Interviewer: A tryptophan, with its broad aromatic ring, sits on a strand in the site on our target, a DUF1579 domain-containing protein from Streptosporangiales.

The target sequence is: MGGGVSSEVARLAFFAGAWEGHGKFLDTGIAQPVLRVEGAFRHRGHWLEQRFSWIEQGEGLDVLEATRLWGYDAAERRFVSEWFDSRGRRATVTSPGWTGDRLVAEAVILDGGHRVQARETFVRVGDDEWRHLAEADTGQGWTLIEEQTLRRVG

The starting minibinder, 67 residues long, is: EEEIAREALRLAEELERLRGDPDSPEFQAAFKRLSRIFFDKGPNLIARNPVMAEAARITKEVVDEMQ

The predicted pose of the binder on its target:
Amino acid sequence: MGGGVSSEVARLAFFAGAWEGHGKFLDTGIAQPVLRVEGAFRHRGHWLEQRFSWIEQGEGLDVLEATRLWGYDAAERRFVSEWFDSRGRRATVTSPGWTGDRLVAEAVILDGGHRVQARETFVRVGDDEWRHLAEADTGQGWTLIEEQTLRRVG
Amino acid sequence: EEEIAREALRLAEELERLRGDPDSPEFQAAFKRLSRIFFDKGPNLIARNPVMAEAARITKEVVDEMQ
Repeated sequence: MGGGVSSEVARLAFFAGAWEGHGKFLDTGIAQPVLRVEGAFRHRGHWLEQRFSWIEQGEGLDVLEATRLWGYDAAERRFVSEWFDSRGRRATVTSPGWTGDRLVAEAVILDGGHRVQARETFVRVGDDEWRHLAEADTGQGWTLIEEQTLRRVG
Repeated sequence: EEEIAREALRLAEELERLRGDPDSPEFQAAFKRLSRIFFDKGPNLIARNPVMAEAARITKEVVDEMQ
């Protein structure tokens, strides 16, 4: 029956637009550089692209850049996402989507020949703010890795 | 990878030694280098390398005191 063009990707419209925020690594306490995220629908709305830039203040250099694409897998009835960054890392992500104001995603991060299981939680705090928490499975249990807070700037 | 983890540990121990004077040029230089290592290699290497994990533990102790 119907399928193909997914109105489900439209459910990610919250992430569209321009965002700026900060975060920190929870395992070291170290603050992250300023984070900018730009989200836009691509390919006739089948994908939501997010472009990430972590920009170190004072030096004006990008520290990390990444692209993430979100789509919807109609056969599996779940959102899917791929992450590619300027360190050559990749992640494959899935999520059932929003439950209320929370979107929980499972990820496999591929880094230097290693696979790391991770979990991300996005929380809509309001129309113009989200929070993000990342956890990784260390083999000894789930460890909190990082958090960010982002606010819409456009 | 093991060389990176040992460098991170050395820098973390240097931060710990210098924690009484975090505004010093020596502390700030070590902190900048260590922060870059963690940002570049951090969570994934911490998860699988005990030396890197120890570096992270020491760093968090020092950084938490600065807050």

How do they meet?

Designer: That tryptophan is the target's W54. The binder's F39, on helix 2, rests against it and the target's F25, P33, V63 and L64. Binder helices 2 and 4 cover the target's T28 and I30, while helix 3 reaches D111, H114 and T138. Every structure and outcome here is computed, with nothing measured in a lab. Each candidate mutates the template, the best binder so far, and is compared with it.

Interviewer: What do F38M on helix 2 and R48Q on helix 3 do?

Designer: Predicted binding improves, and this becomes the template. M38 lies against the target's T28 and I30, as the phenylalanine does. Q48 gives up arginine's hydrogen bond to the target's H114 and touches V116 instead. Neither mutation can be credited separately.

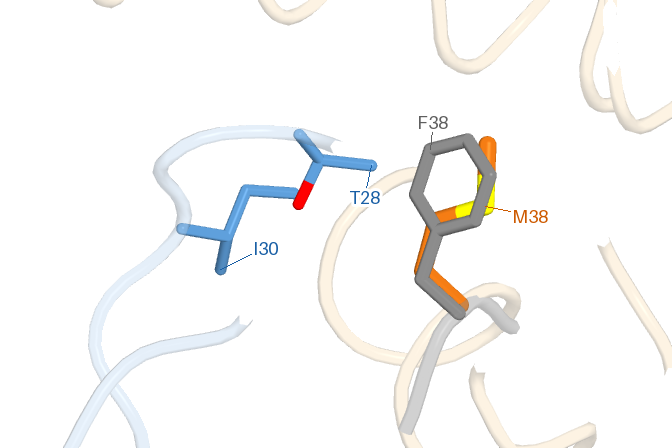
F38M beside the target's T28 and I30, with the old side chain gray, the new one orange and target residues blue. Each close-up shows one of several predicted models, with close polar atoms joined by dashes; the description keeps to bonds found in a majority of the models.

Interviewer: How about D40Q on helix 2 with A56L on helix 4?

Designer: Predicted binding is greatly reduced, and no reliable pose emerges. In the template, D40 forms a salt bridge with the target's R87, and A56 grazes its D27 and T28. Lost charge or added bulk could be responsible, but there are no new contacts to judge by.

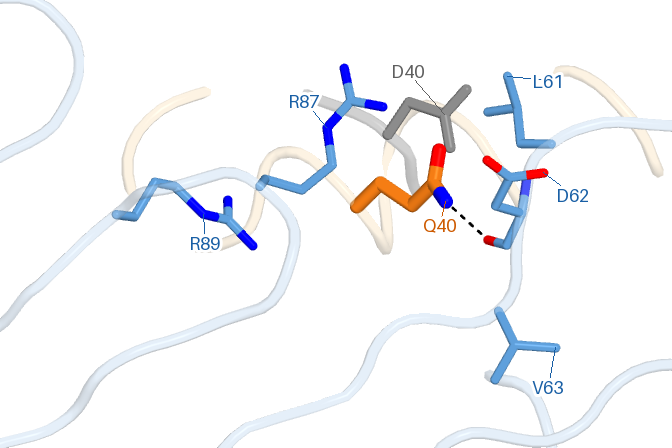
D40Q with the target's L61, D62, V63, R87 and R89.

Interviewer: And M38Q alone?

Designer: That improves predicted binding and is carried forward. Where methionine only touches the target's T28 and I30, glutamine lies against F25 and T28 and hydrogen-bonds to D27 and T28. Its amide can both donate and accept hydrogen bonds, which probably suits this polar loop.

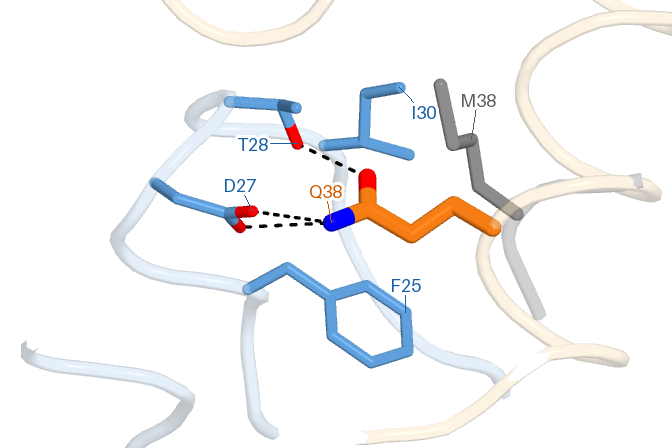
M38Q with the target's F25, D27, T28 and I30.

Interviewer: What if the binder takes D21N, Q28K and Q38F together?

Designer: There is a large reduction in predicted binding. Binder positions 21, in a loop, and 28, on helix 2, make no lasting target contact before or after. F38 returns to the target's T28 and I30 without glutamine's hydrogen bonds, so it is the likeliest cause, though it isn't isolated.

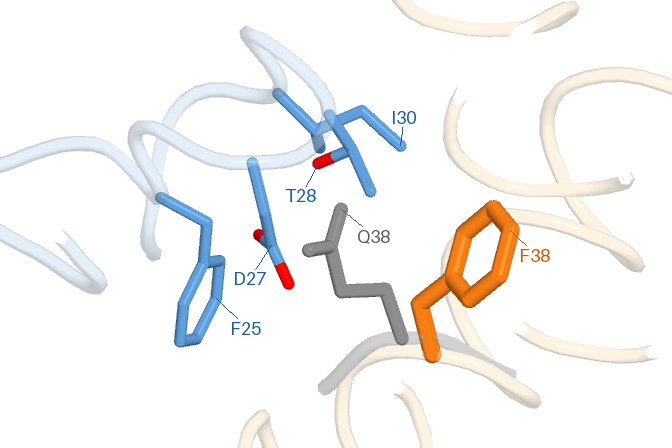
Q38F with the target's F25, D27, T28 and I30.

Interviewer: Take P43S, in the loop before helix 3, with A47R on that helix.

Designer: The pair improves predicted binding and joins the template. P43 touches the target's I109 and I145; serine keeps I145 and adds a hydrogen bond to D27. A47 only brushes the target's A136 and T138, whereas arginine forms a salt bridge with D111. Either new link to an aspartate may help.

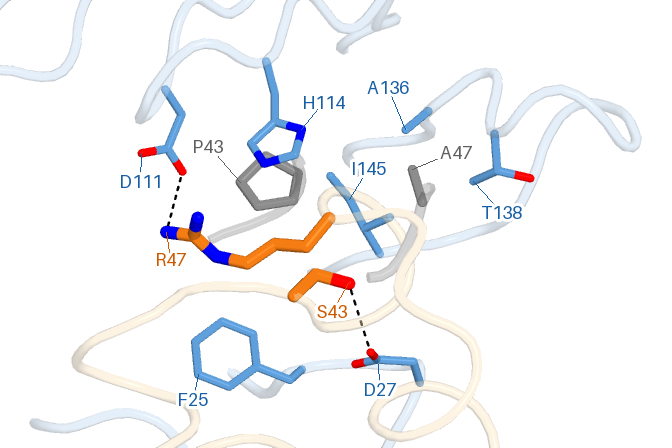
P43S and A47R with the target's F25, D27, D111, H114, A136, T138 and I145.

Interviewer: What happens with Q48T?

Designer: Predicted binding is reduced. Q48 lightly touches the target's D137 and T138, while threonine holds no contact. The binder's N44 also loses a backbone hydrogen bond to the target's D27, and L45 leaves D27 and T143. Perhaps the short, branched side chain unsettles helix 3.

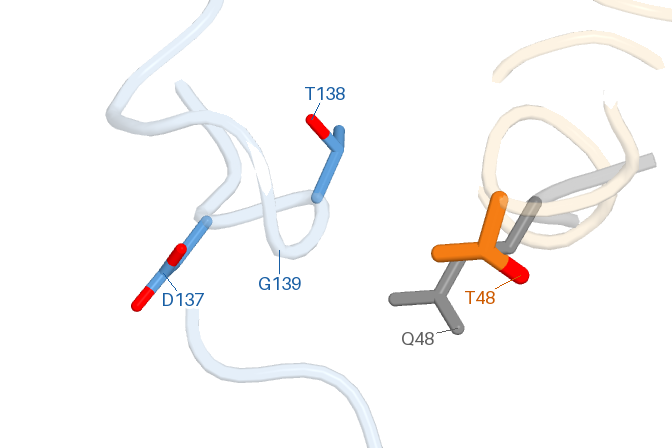
Q48T with the target's D137, T138 and G139.

Interviewer: Suppose we combine N44Y on helix 3 with A56H and K60I on helix 4.

Designer: Predicted binding falls sharply, leaving no trustworthy pose. In the template, all three positions meet the target's D27: N44 through a backbone hydrogen bond, A56 and K60 by direct contact. Larger rings might crowd that loop, and isoleucine removes a positive charge near it, but the effects can't be separated.

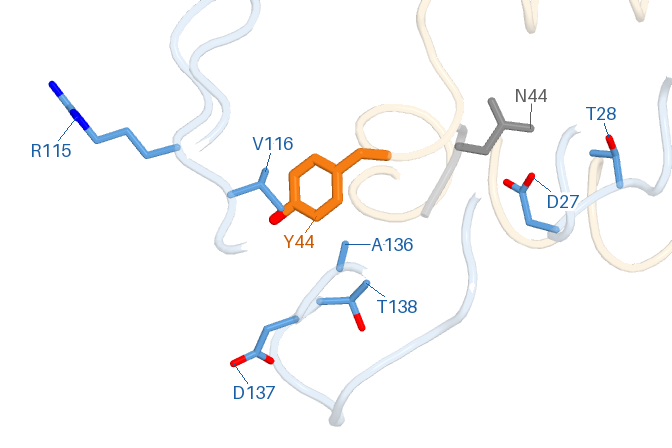
N44Y laid onto the earlier design's pose, with the target's D27, T28, R115, V116, A136, D137 and T138.

Interviewer: What about M52W on helix 4?

Designer: With tryptophan, predicted binding is improved, giving a new template. M52 has no stable target contact, but W52 hydrogen-bonds to the target's D27, presumably through its ring NH. The pose shifts too: the binder's S43 lets go of D27, R47 moves onto it, and F39 gains a backbone hydrogen bond to the target's R87. The benefit may include that whole rearrangement.

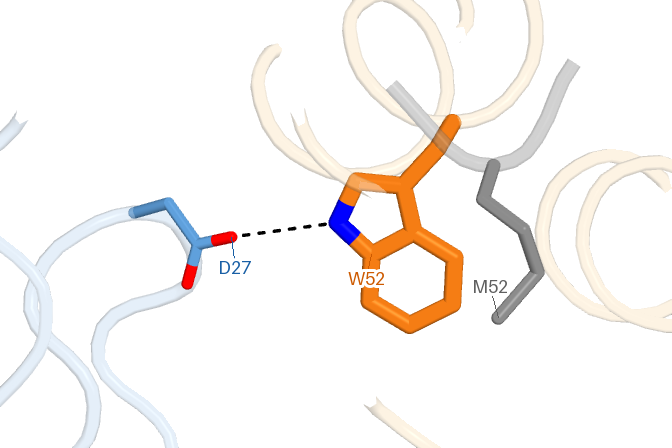
M52W with the target's D27.

Interviewer: How does Q38F fare alongside N44T?

Designer: Badly, with predicted binding strongly reduced. F38 keeps the target's T28 but loses F25 and both hydrogen-bond partners, and position 44 moves from the target's A136 to V116. The binder's W52 also loses its bond to D27. Once more, phenylalanine at 38 accompanies a large drop, although T44 may contribute.

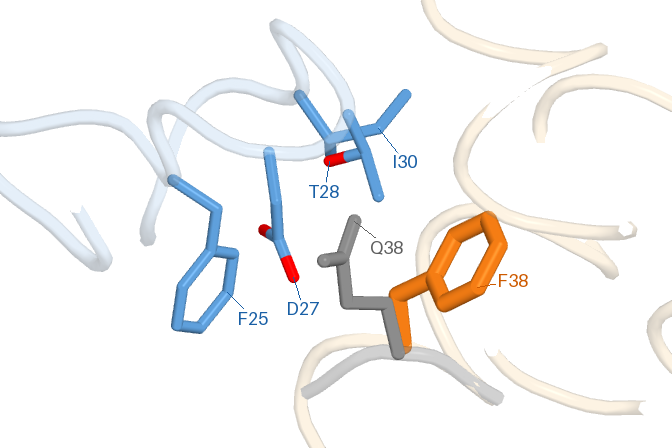
Q38F with the target's F25, D27, T28 and I30.

Interviewer: And S35F with R36L, both on helix 2?

Designer: These reduce predicted binding by a wide margin. The original residues only skim the target's I30 and D62. F35 now presses against its I30, P33 and L61, and L36 against L61. However, the binder's F39 loses its backbone bond to R87, and R47 packs less against D27. The added hydrophobic bulk may disturb how the binder sits.

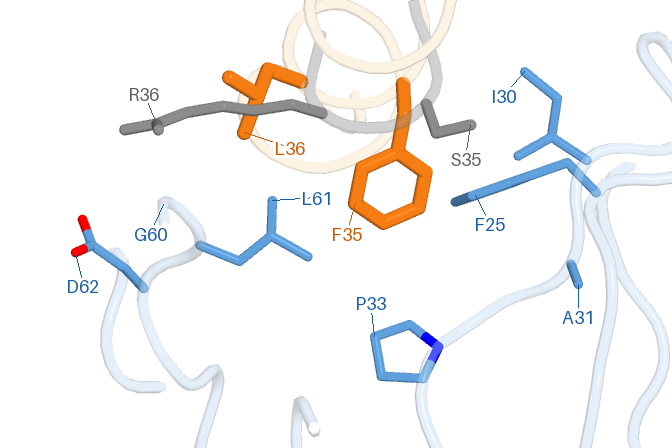
S35F and R36L with the target's F25, I30, A31, P33, G60, L61 and D62.

Interviewer: What comes of L34F and Q38K on helix 2, plus N44L?

Designer: Predicted binding is much reduced. F34 adds the target's T28 to its I30 contact, and L44 trades A136 for D111. K38 replaces glutamine's hydrogen bonds with a salt bridge to the target's D27, while the binder's R47 loses its own bridge there. The two positive residues may compete, but any of the mutations could matter.

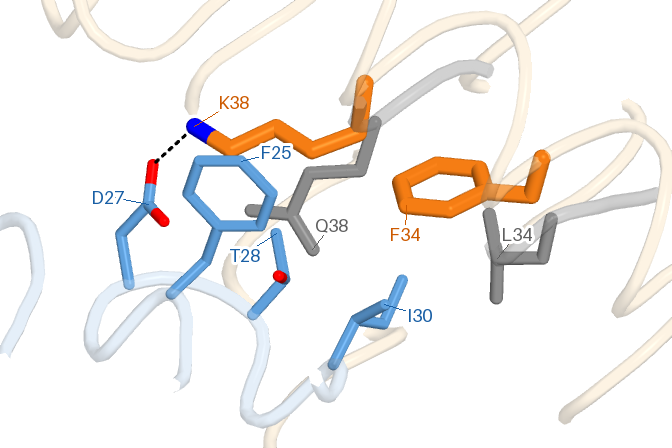
Q38K and L34F with the target's F25, D27, T28 and I30.

Interviewer: Consider R47F with A56N.

Designer: This pair reduces predicted binding. F47 lies against the target's A136, T138 and I145 but cannot keep arginine's salt bridge to D27. N56 adds a hydrogen bond to D27, yet the pose moves and the binder's W52 loses its own. The new contacts apparently don't repay those losses.

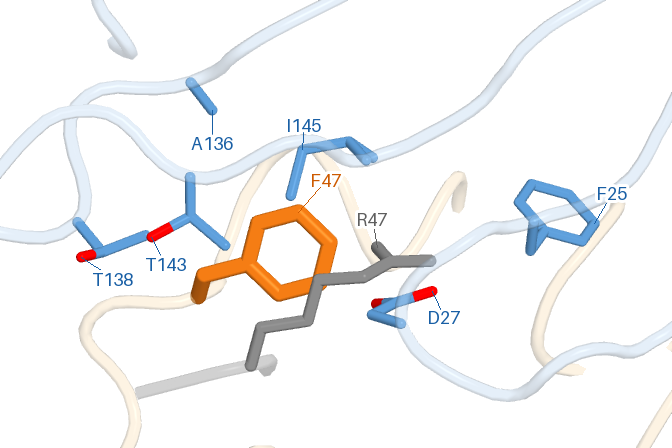
R47F with the target's F25, D27, A136, T138, T143 and I145.

Interviewer: What does D40L do by itself?

Designer: Predicted binding is essentially unchanged, so the template keeps D40. Leucine loses the salt bridge to the target's R87, but touches V63, makes a backbone hydrogen bond to R87 and removes a negative charge near D62. These effects may cancel. The bridge looks dispensable here, which casts suspicion on A56L in the earlier pair with D40Q.

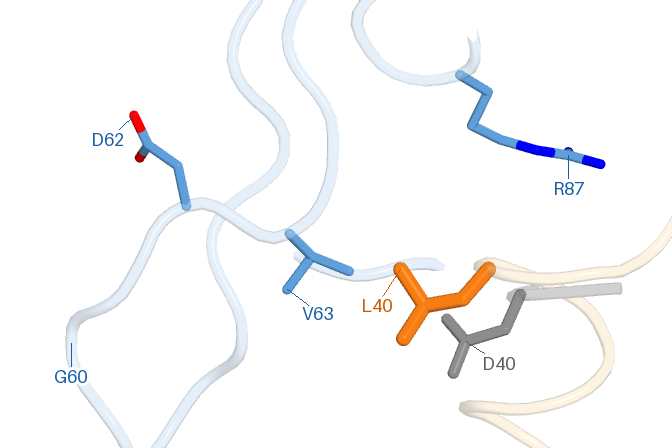
D40L with the target's G60, D62, V63 and R87.

Interviewer: And L34F on its own?

Designer: It leaves predicted binding reduced. Phenylalanine keeps leucine's contact with the target's I30 and adds T28, and no contact is lost. The contacts don't explain this result.

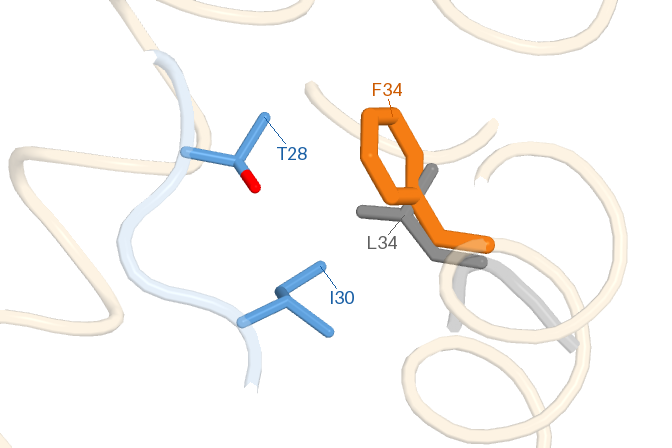
L34F with the target's T28 and I30.

Interviewer: How about S43R with Q48T?

Designer: A reduction in predicted binding follows. S43 just grazes the target's D111; arginine reaches F25 and forms a salt bridge with E146, but comes close to the positive R89. T48 loses glutamine's contacts with the target's T138 and Q140. Since Q48T is unfavorable alone in an earlier template, R43 need not be the cause.

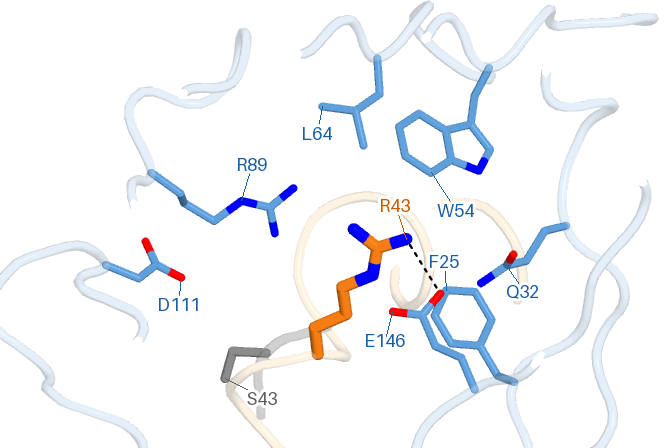
S43R with the target's F25, Q32, W54, L64, R89, D111 and E146.

Interviewer: What about S35A, N44P and, on helix 4, T59I?

Designer: Together they improve predicted binding and are kept. A35, like serine, hardly touches the target's I30. Position 44 moves from the target's A136 to V116, and I59 retains threonine's contacts with T28 and I30. Proline may steady the start of helix 3, and isoleucine may suit the hydrophobic I30. T44 also reaches V116 in a poorer candidate, so that contact alone is no explanation, and the credit remains unassigned.

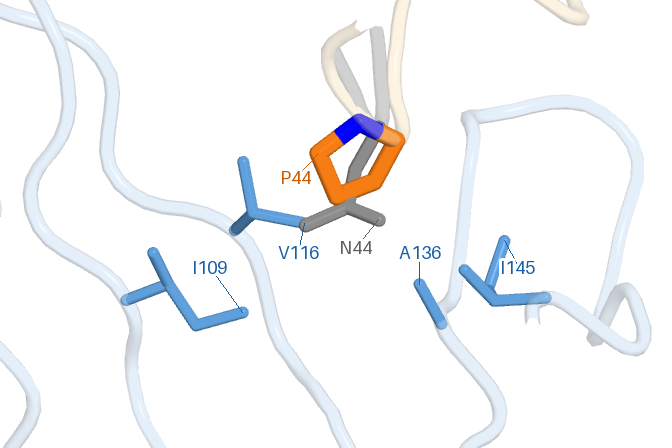
N44P with the target's I109, V116, A136 and I145.

Interviewer: Which design comes out best overall?

Designer: That last candidate, with S35A, F38Q, P43S, N44P, A47R, R48Q, M52W and T59I relative to the start. Its predicted binding is greatly improved, and its modelled interface is confident.

Its sequence is: EEEIAREALRLAEELERLRGDPDSPEFQAAFKRLARIQFDKGSPLIRQNPVWAEAARIIKEVVDEMQ

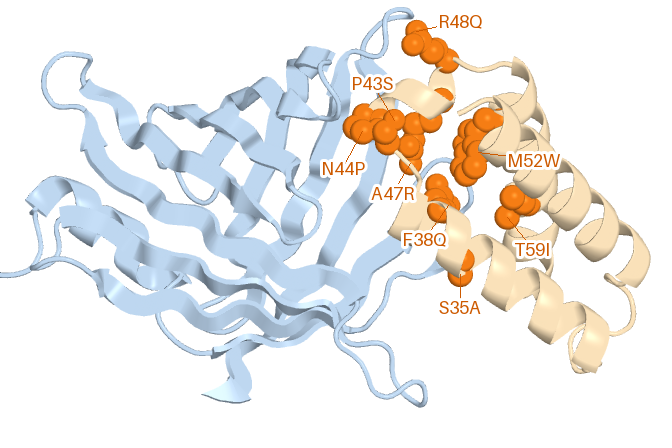
The whole final complex, with the target pale blue, the binder pale orange and side chains that differ from the start as orange spheres.

Interviewer: So what does this target want from a binder?

Designer: The predictions favor polar partners for the target's D27 and T28: glutamine at binder position 38, arginine at 47 and tryptophan at 52. Glutamine and tryptophan have the clearest support, each being introduced alone. Hydrophobic contacts surround them. The binder's F39, never varied, covers the target's F25, P33, W54 and L64; F31 and I59 meet I30; and P44 and L45 meet V116. Position 40 accepts aspartate or leucine, and 48 does better with glutamine than threonine.

The predictions disfavor phenylalanine at binder position 34. They also argue against phenylalanine or lysine at 38, bulky hydrophobic residues at 35 and 36, and anything larger than alanine at 56, though those changes appear only in combinations. Extra contact tends not to pay when it costs the hydrogen bonds and salt bridge around the target's D27.